Designing a minibinder against nucleoside 2-deoxyribosyltransferase

This site asks a binder to handle several kinds of chemistry in a small space. Much of it is made of loops, where greasy side chains alternate with polar backbone groups, and acidic residues lie close by. Covering the greasy parts is generally favorable, but stripping water from the polar ones costs energy unless they find new partners.

The target is nucleoside 2-deoxyribosyltransferase from Candidatus Saccharibacteria, and the binder has 93 residues. Every structure and outcome here comes from computation, with nothing measured at the bench.

Target sequence: MIIKTPVSSNQDLTPDIFLAGGVTYSPNWQKEALEMLAGTDLVVANPRRDEIISAIGETARQQIIWEFENLKSAKVVLFWFPNAETIITFLELGKELARKSNIVVGVDPDYNRRFDIETQVHLELPRAVVYTTLDETVRVAAELCGEEL

Starting binder: GEEALKKEILKQLKEAVKKLGENKEEYKEVIEDLLKEYGGLLSAKEIEEVVASGAKKNEDAAAEFLNEVKKVLGPDKVEEVIKAAPKNLIYFR

This is the structural model for those sequences.
């Protein structure tokens, strides 16, 4: 597994999987996903940083550009909605649903906006499953990339 | 007393955070020293007041201060402070 982040040196690599979901006010679910994917040869784009960055300014602008470009180029976009607040992940889900991107969606069953996510996904992708565990969500994303966990 | 000391420490932190744009490395060291010596006296709400003051001065000052809080006082303390702060200060998804 190769991890691509906003600050990593491997920016020329195209992601197999982009980890779309909360980064600051949420559990570090990206770490759990990466642990599951560690035995694969996949390139995984992880937008979560160790450092805290401002919501505005040049660093924030570069983060947004990085997310935009890597969401667009990724072979699979994995959406995980933990039981935590999010704003930008909803924007991204709406864009990727409209683009008909190759997405996998999972939602913590206790998340207060779960019904919105399931309904929107169903309306755009009637055959898609919305998973209720991170484990299932990651396994399906890996399968779409030809990896069995 | 302790309340007078807290007020003085918060004032010095706010001044140092304001000056991060002028000399980042010098004033990071000042902040680090103040947090090491006195950070245990400060509540998450009191530290959040420094965050709010920093956000008014430049776009990165609040984030730089919070990174110092994380470094010196640990991830649990910074999480408490972030939870108390307005959602528009720190990048999140």
């Amino acid at each position: 597994m190769i991890i691509k982040t906003p600050v990593s040196s491997n920016q020329d690599l195209t992601p197999d999987i982009f980890l779309a979901g909360g980064v600051t006010y949420s559990p570090n679910w990206q770490k759990e996903a990466l642990e599951m994917l560690a035995g694969t040869d996949l390139v995984v784009a992880n937008p979560r940083r160790d450092e805290i960055i401002s919501a505005i300014g040049e660093t924030a602008r570069q983060q947004i550009i990085w997310e935009f470009e890597n969401l667009k180029s990724a072979k699979v976009v994995l959406f995980w909605f933990p039981n935590a607040e999010t704003i930008i992940t909803f924007l991204e889900l709406g864009k990727e649903l409209a683009r008909k991107s190759n997405i996998v969606v999972g939602v913590d069953p206790d998340y207060n906006r779960r019904f919105d996510i399931e309904t929107q996904v169903h309306l755009e992708l009637p055959r898609a499953v919305v998973y209720t565990t991170l484990d299932e969500t990651v396994r399906v994303a890996a399968e779409l990339c030809g990896e069995e966990l | 007393g302790e309340e007078a000391l807290k007020k003085e420490i918060l004032k010095q932190l706010k001044e140092a955070v304001k000056k991060l744009g002028e000399n980042k490395e010098e004033y990071k060291e000042v902040i680090e020293d103040l947090l090491k010596e006195y950070g245990g006296l400060l509540s998450a709400k009191e530290i959040e007041e420094v965050v709010a003051s920093g956000a008014k001065k430049n776009e990165d000052a609040a984030a730089e201060f919070l990174n110092e809080v994380k470094k010196v006082l640990g991830p649990d303390k910074v999480e408490e402070v972030i939870k108390a702060a307005p959602k528009n200060l720190i990048y999140f998804r």

The binder meets the target with its fourth and fifth helices and its C-terminal loop. Each mutant is compared with the parent, meaning the best design so far, and all mutations are in the binder.

Changing F to D at position 92, in the terminal loop, makes the modelled interaction stronger. The phenylalanine rests against target Y25, T86 and I87. The aspartate instead hydrogen-bonds to the backbone of target V23 and T24 while touching T24 and Y25. Next door, binder R93 loses contacts with target I87 and I88 and gains some with F18 and G21. A small carboxylate is a good partner for backbone NH groups, which probably explains the gain. This mutant becomes the parent.

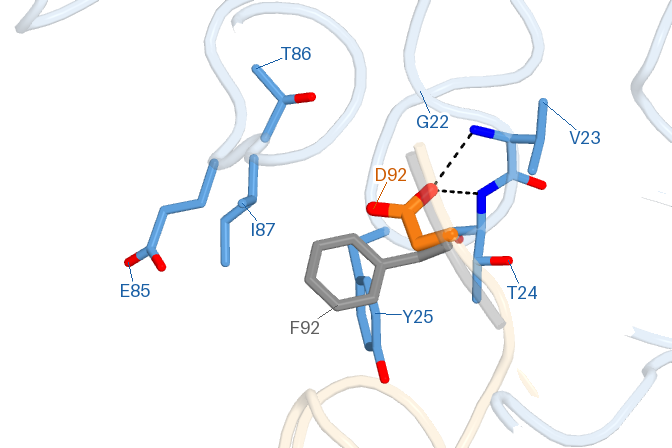
F to D at position 92 near target V23, T24 and Y25, with the old side chain gray, the new one orange and target residues blue. Each close-up shows one of several predicted models, with close polar atoms joined by dashes; the text goes by what most predictions agree on, which may be fewer bonds.

N to W at position 67 with V to W at position 78 ranks far lower. In the parent, both helix residues touch target I52, and the asparagine also hydrogen-bonds to its backbone. The mutant cannot be placed reliably on the target. Two indoles may simply be too much bulk around one isoleucine.

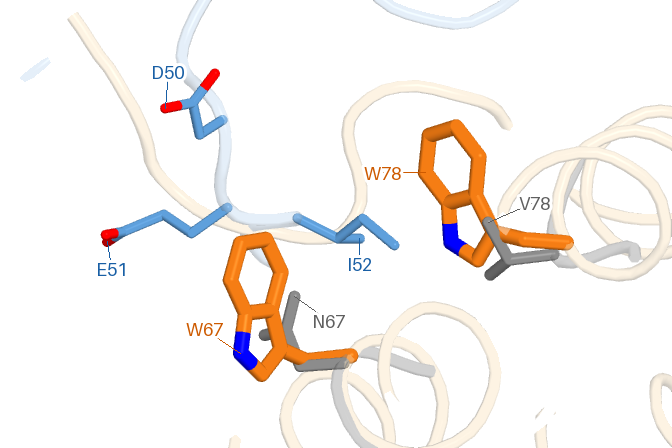
N to W at position 67 and V to W at position 78, overlaid on the parent's pose near target D50, E51 and I52.

E to T at position 59 with I to L at position 90 is predicted to strengthen binding. On the fourth helix, position 59 trades contact with target I56 for a hydrogen bond to S54. In the loop, leucine keeps the contact with target I52, reaches T24 and Y25 as well, and makes a backbone hydrogen bond to Y25, as binder P86 now does too. Either mutation could be responsible, and both are carried forward.

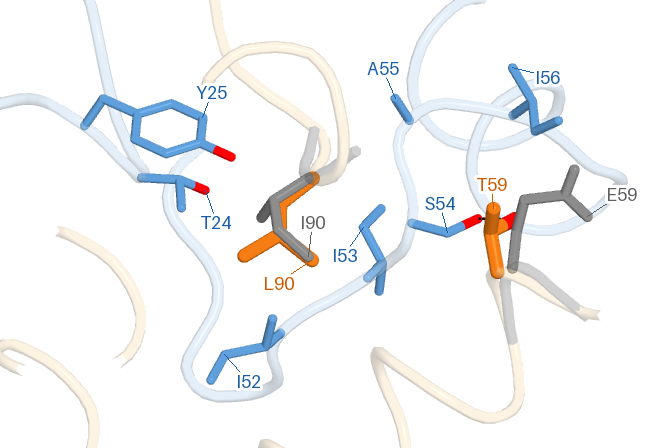
I to L at position 90 and E to T at position 59, with target T24, Y25, I52 and S54.

With Y to I at position 91, the modelled interaction gets much weaker. The tyrosine extends from the loop along target I53, A60, Q63 and I64 and hydrogen-bonds to target E67. Isoleucine preserves the backbone hydrogen bonds at this position but reaches neither I64 nor E67, suggesting that the ring's length and hydroxyl matter. The parent keeps Y91.

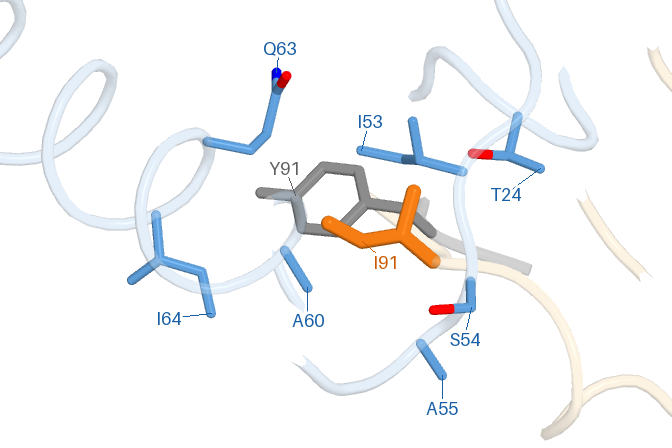
Y to I at position 91 beside target I53, A60, Q63 and I64.

I to Q at position 82, on the fifth helix, is computed to be strongly unfavorable. The isoleucine nestles among target T24, Y25 and I52, whereas the glutamine mutant has no dependable bound arrangement. An amide is plausibly a poor fit for this largely nonpolar patch.

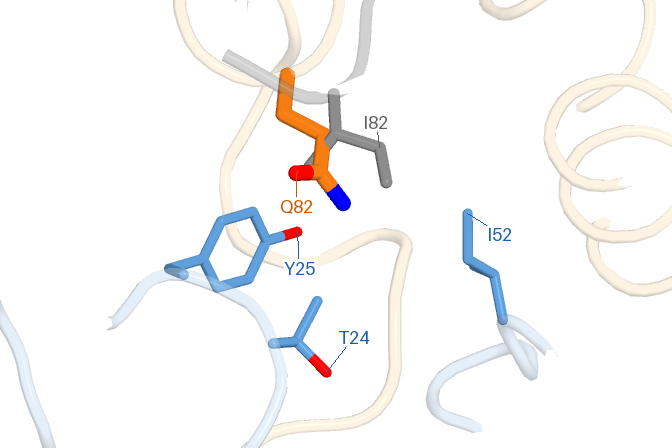
I to Q at position 82 with target T24, Y25 and I52.

Combining T to Y at position 59 with N to I at position 88 gives a far lower rank. The tyrosine leans on target I56 and gives up the hydrogen bond to S54, while loop position 88 only grazes the target with either residue. Binder P86 and L90 also lose their backbone bonds to target Y25, so the loop may be seated less well. Neither mutation is kept.

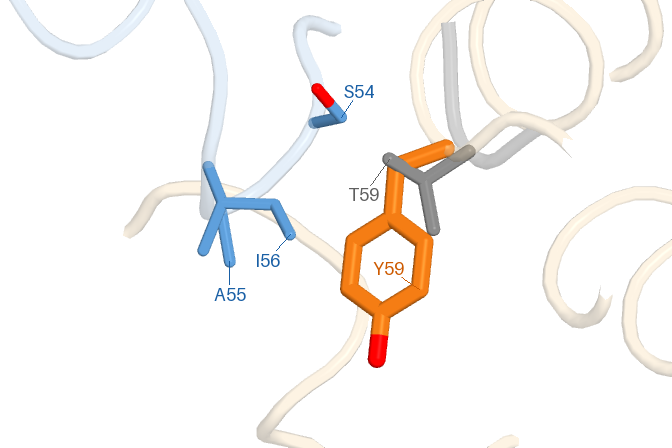
T to Y at position 59 near target S54, A55 and I56.

D to L at position 92 with R to S at position 93 is predicted to weaken binding greatly. The parent's arginine forms salt bridges with target E67 and E92, and its aspartate holds the backbone of target V23 and T24. Leucine cannot supply those hydrogen bonds, and serine is short and uncharged. No convincing complex emerges, and the two losses cannot be separated here.

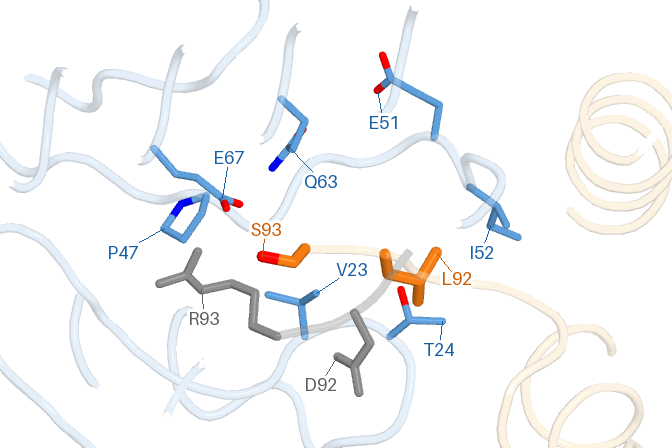
R to S at position 93 and D to L at position 92, overlaid on the parent's pose near target V23, T24 and E67.

R to K at position 93 leaves the rank essentially unchanged. Lysine lacks arginine's contact with target F18 and its hydrogen bond to the G21 backbone, but retains the salt bridges to target E67 and E92. A positive charge on a long side chain therefore seems to be the main requirement. With no clear gain, R93 stays.

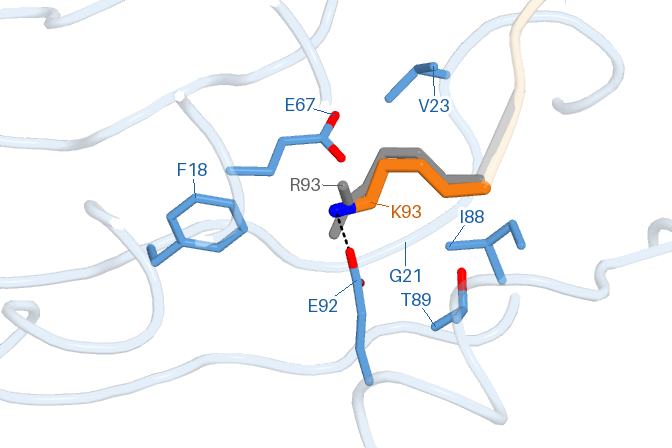
R to K at position 93 among target F18, G21, E67 and E92.

D to Y at position 92 ranks far below the parent. The carboxylate that bonds to the backbone of target V23 and T24 is gone, and the binder's placement becomes uncertain. Because this mutation stands alone, it is good evidence that the position prefers aspartate to a large ring, even one bearing a hydroxyl.

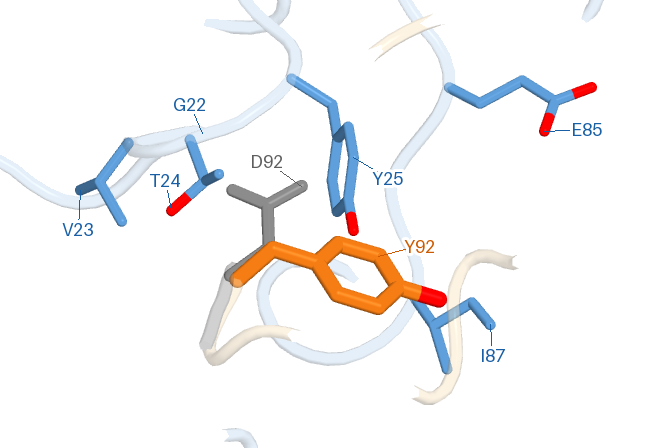
D to Y at position 92 near target V23, T24, Y25 and E85.

L to I at position 10 with D to W at position 92 makes the modelled interaction much weaker. Position 10, on the first helix, has no consistent target contact before or after. The tryptophan lies against target Y25, E85 and I87, rather like the original phenylalanine, and forfeits the aspartate's hydrogen bonds. That is the likelier cause, though an effect of position 10 on the fold is not excluded.

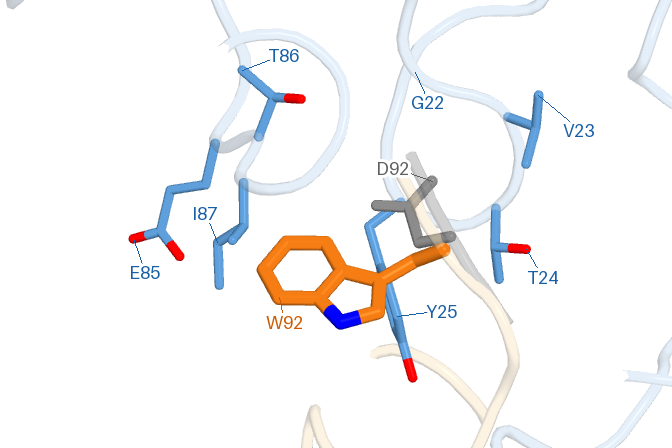
D to W at position 92 with target T24, Y25, E85 and I87.

K to R at position 70 with K to W at position 87 is computed to be very unfavorable. The arginine, on the fourth helix, keeps the hydrogen bond to the target D50 backbone and adds contact with I52. In the loop, position 87 keeps its backbone bond to target Y25, but its side chain moves from that ring to target I87. These modest changes do not readily explain so large a drop.

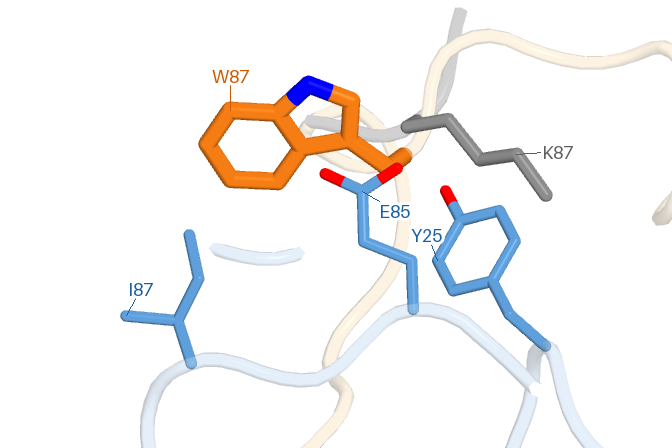
K to W at position 87 near target Y25, E85 and I87.

The mutant with D to E at position 60 and A to D at position 61 ranks higher. Both sit on the fourth helix. Binder D60 only brushes target S54 and I56, while the longer glutamate settles against S54. Position 61 makes no lasting contact in either form. The extra reach may help, but the contacts offer only a thin explanation. Both mutations enter the parent.

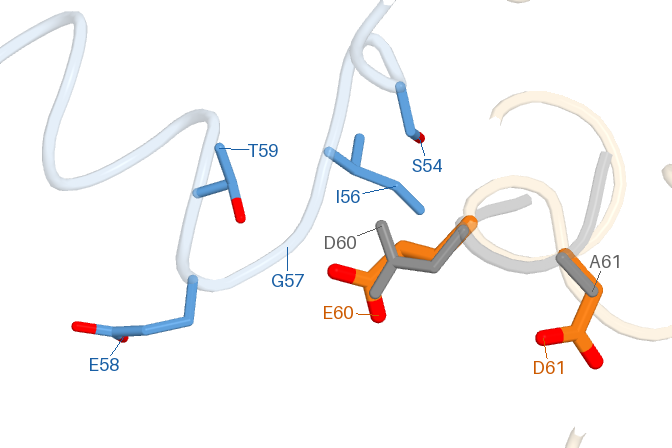
D to E at position 60 and A to D at position 61, near target S54, I56 and G57.

For K to Y at position 87 with D to W at position 92, predicted binding weakens sharply. Both parent residues touch target Y25, and the aspartate also bonds to the neighboring backbone. The mutant gives no trustworthy complex to inspect, but the result agrees with the other aromatic replacements at position 92.

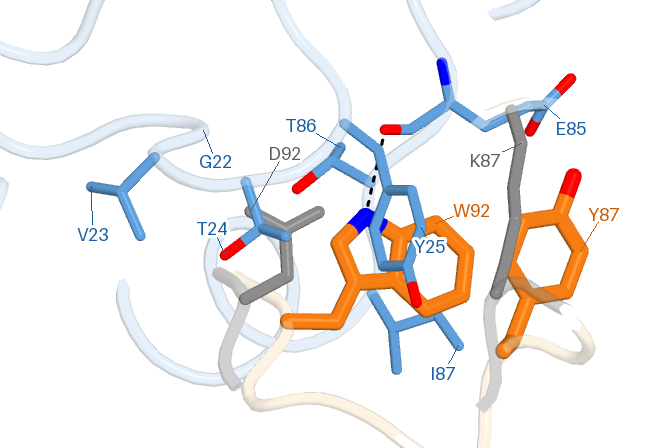
D to W at position 92 and K to Y at position 87, with target T24, Y25, E85 and I87.

A to T at position 85 with L to I at position 89 is computed to be favorable. Loop position 85, previously without a stable contact, gains a backbone hydrogen bond to target Y25 as binder K87 loses its own. Position 89 keeps its backbone pairing with target A55. Since these are main-chain bonds, the two beta-branched residues may act by shaping the loop. Both are carried forward.

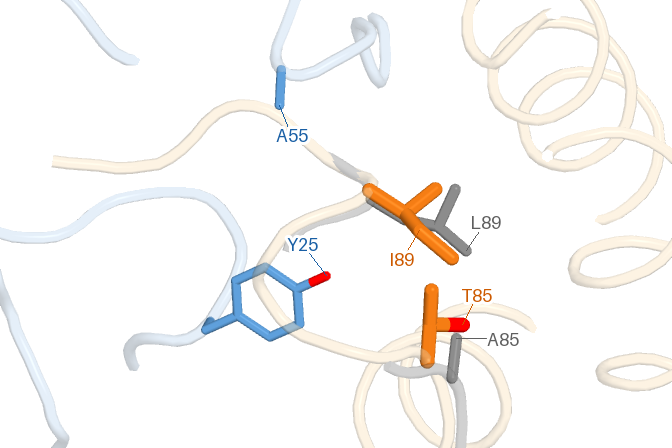
L to I at position 89 and A to T at position 85, with target Y25 and A55.

L to Y at position 66 with L to K at position 90 ranks much lower. Both leucines, one on the fourth helix and one in the loop, cover target I52, and binder L90 also meets target T24 and Y25. The mutant finds no well-defined position on the target. Added bulk, a buried charge or both could be disrupting this cluster.

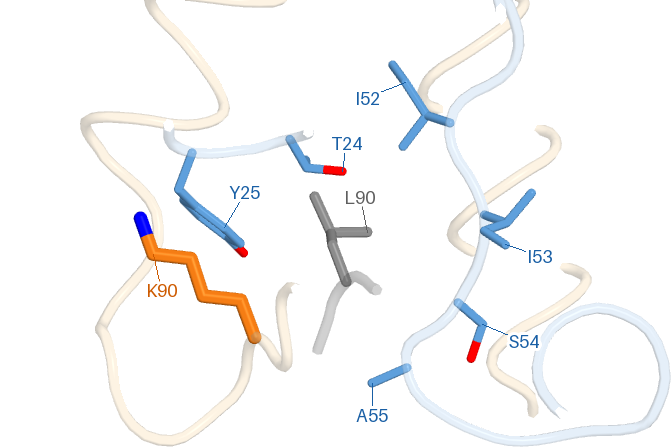
L to K at position 90, overlaid on the parent's pose near target T24, Y25 and I52.

The best design overall therefore carries T59, E60, D61, T85, I89, L90 and D92. It ranks far above the start, and its interface is predicted with confidence.

Final binder: GEEALKKEILKQLKEAVKKLGENKEEYKEVIEDLLKEYGGLLSAKEIEEVVASGAKKNTEDAAEFLNEVKKVLGPDKVEEVIKATPKNILYDR

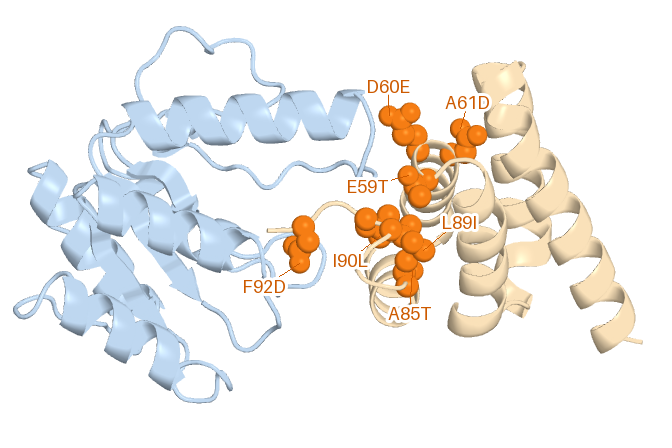
The final complex, with the target pale blue, the binder pale orange and side chains that differ from the start as orange spheres.

The predictions favor a binder whose tail matches the site's polar groups. That means tyrosine at 91 to reach target E67, aspartate at 92 for the backbone of target V23 and T24, and arginine or lysine at 93 for target E67 and E92. Beside these, they favor medium-sized aliphatic residues at binder positions 66, 82 and 90 around target I52, with the latter two also covering T24 and Y25. Binder T59 and E60 facing target S54, and T85 and I89 in the loop, belong to favorable pairs, though their individual contributions are unresolved.

The changes to avoid, by the same predictions, are an aromatic residue at 92, a shorter aliphatic one at 91 and a polar one at 82. Large rings at 59, 66, 67, 78 or 87 and a charge at 90 also look risky, although each appears only alongside another mutation.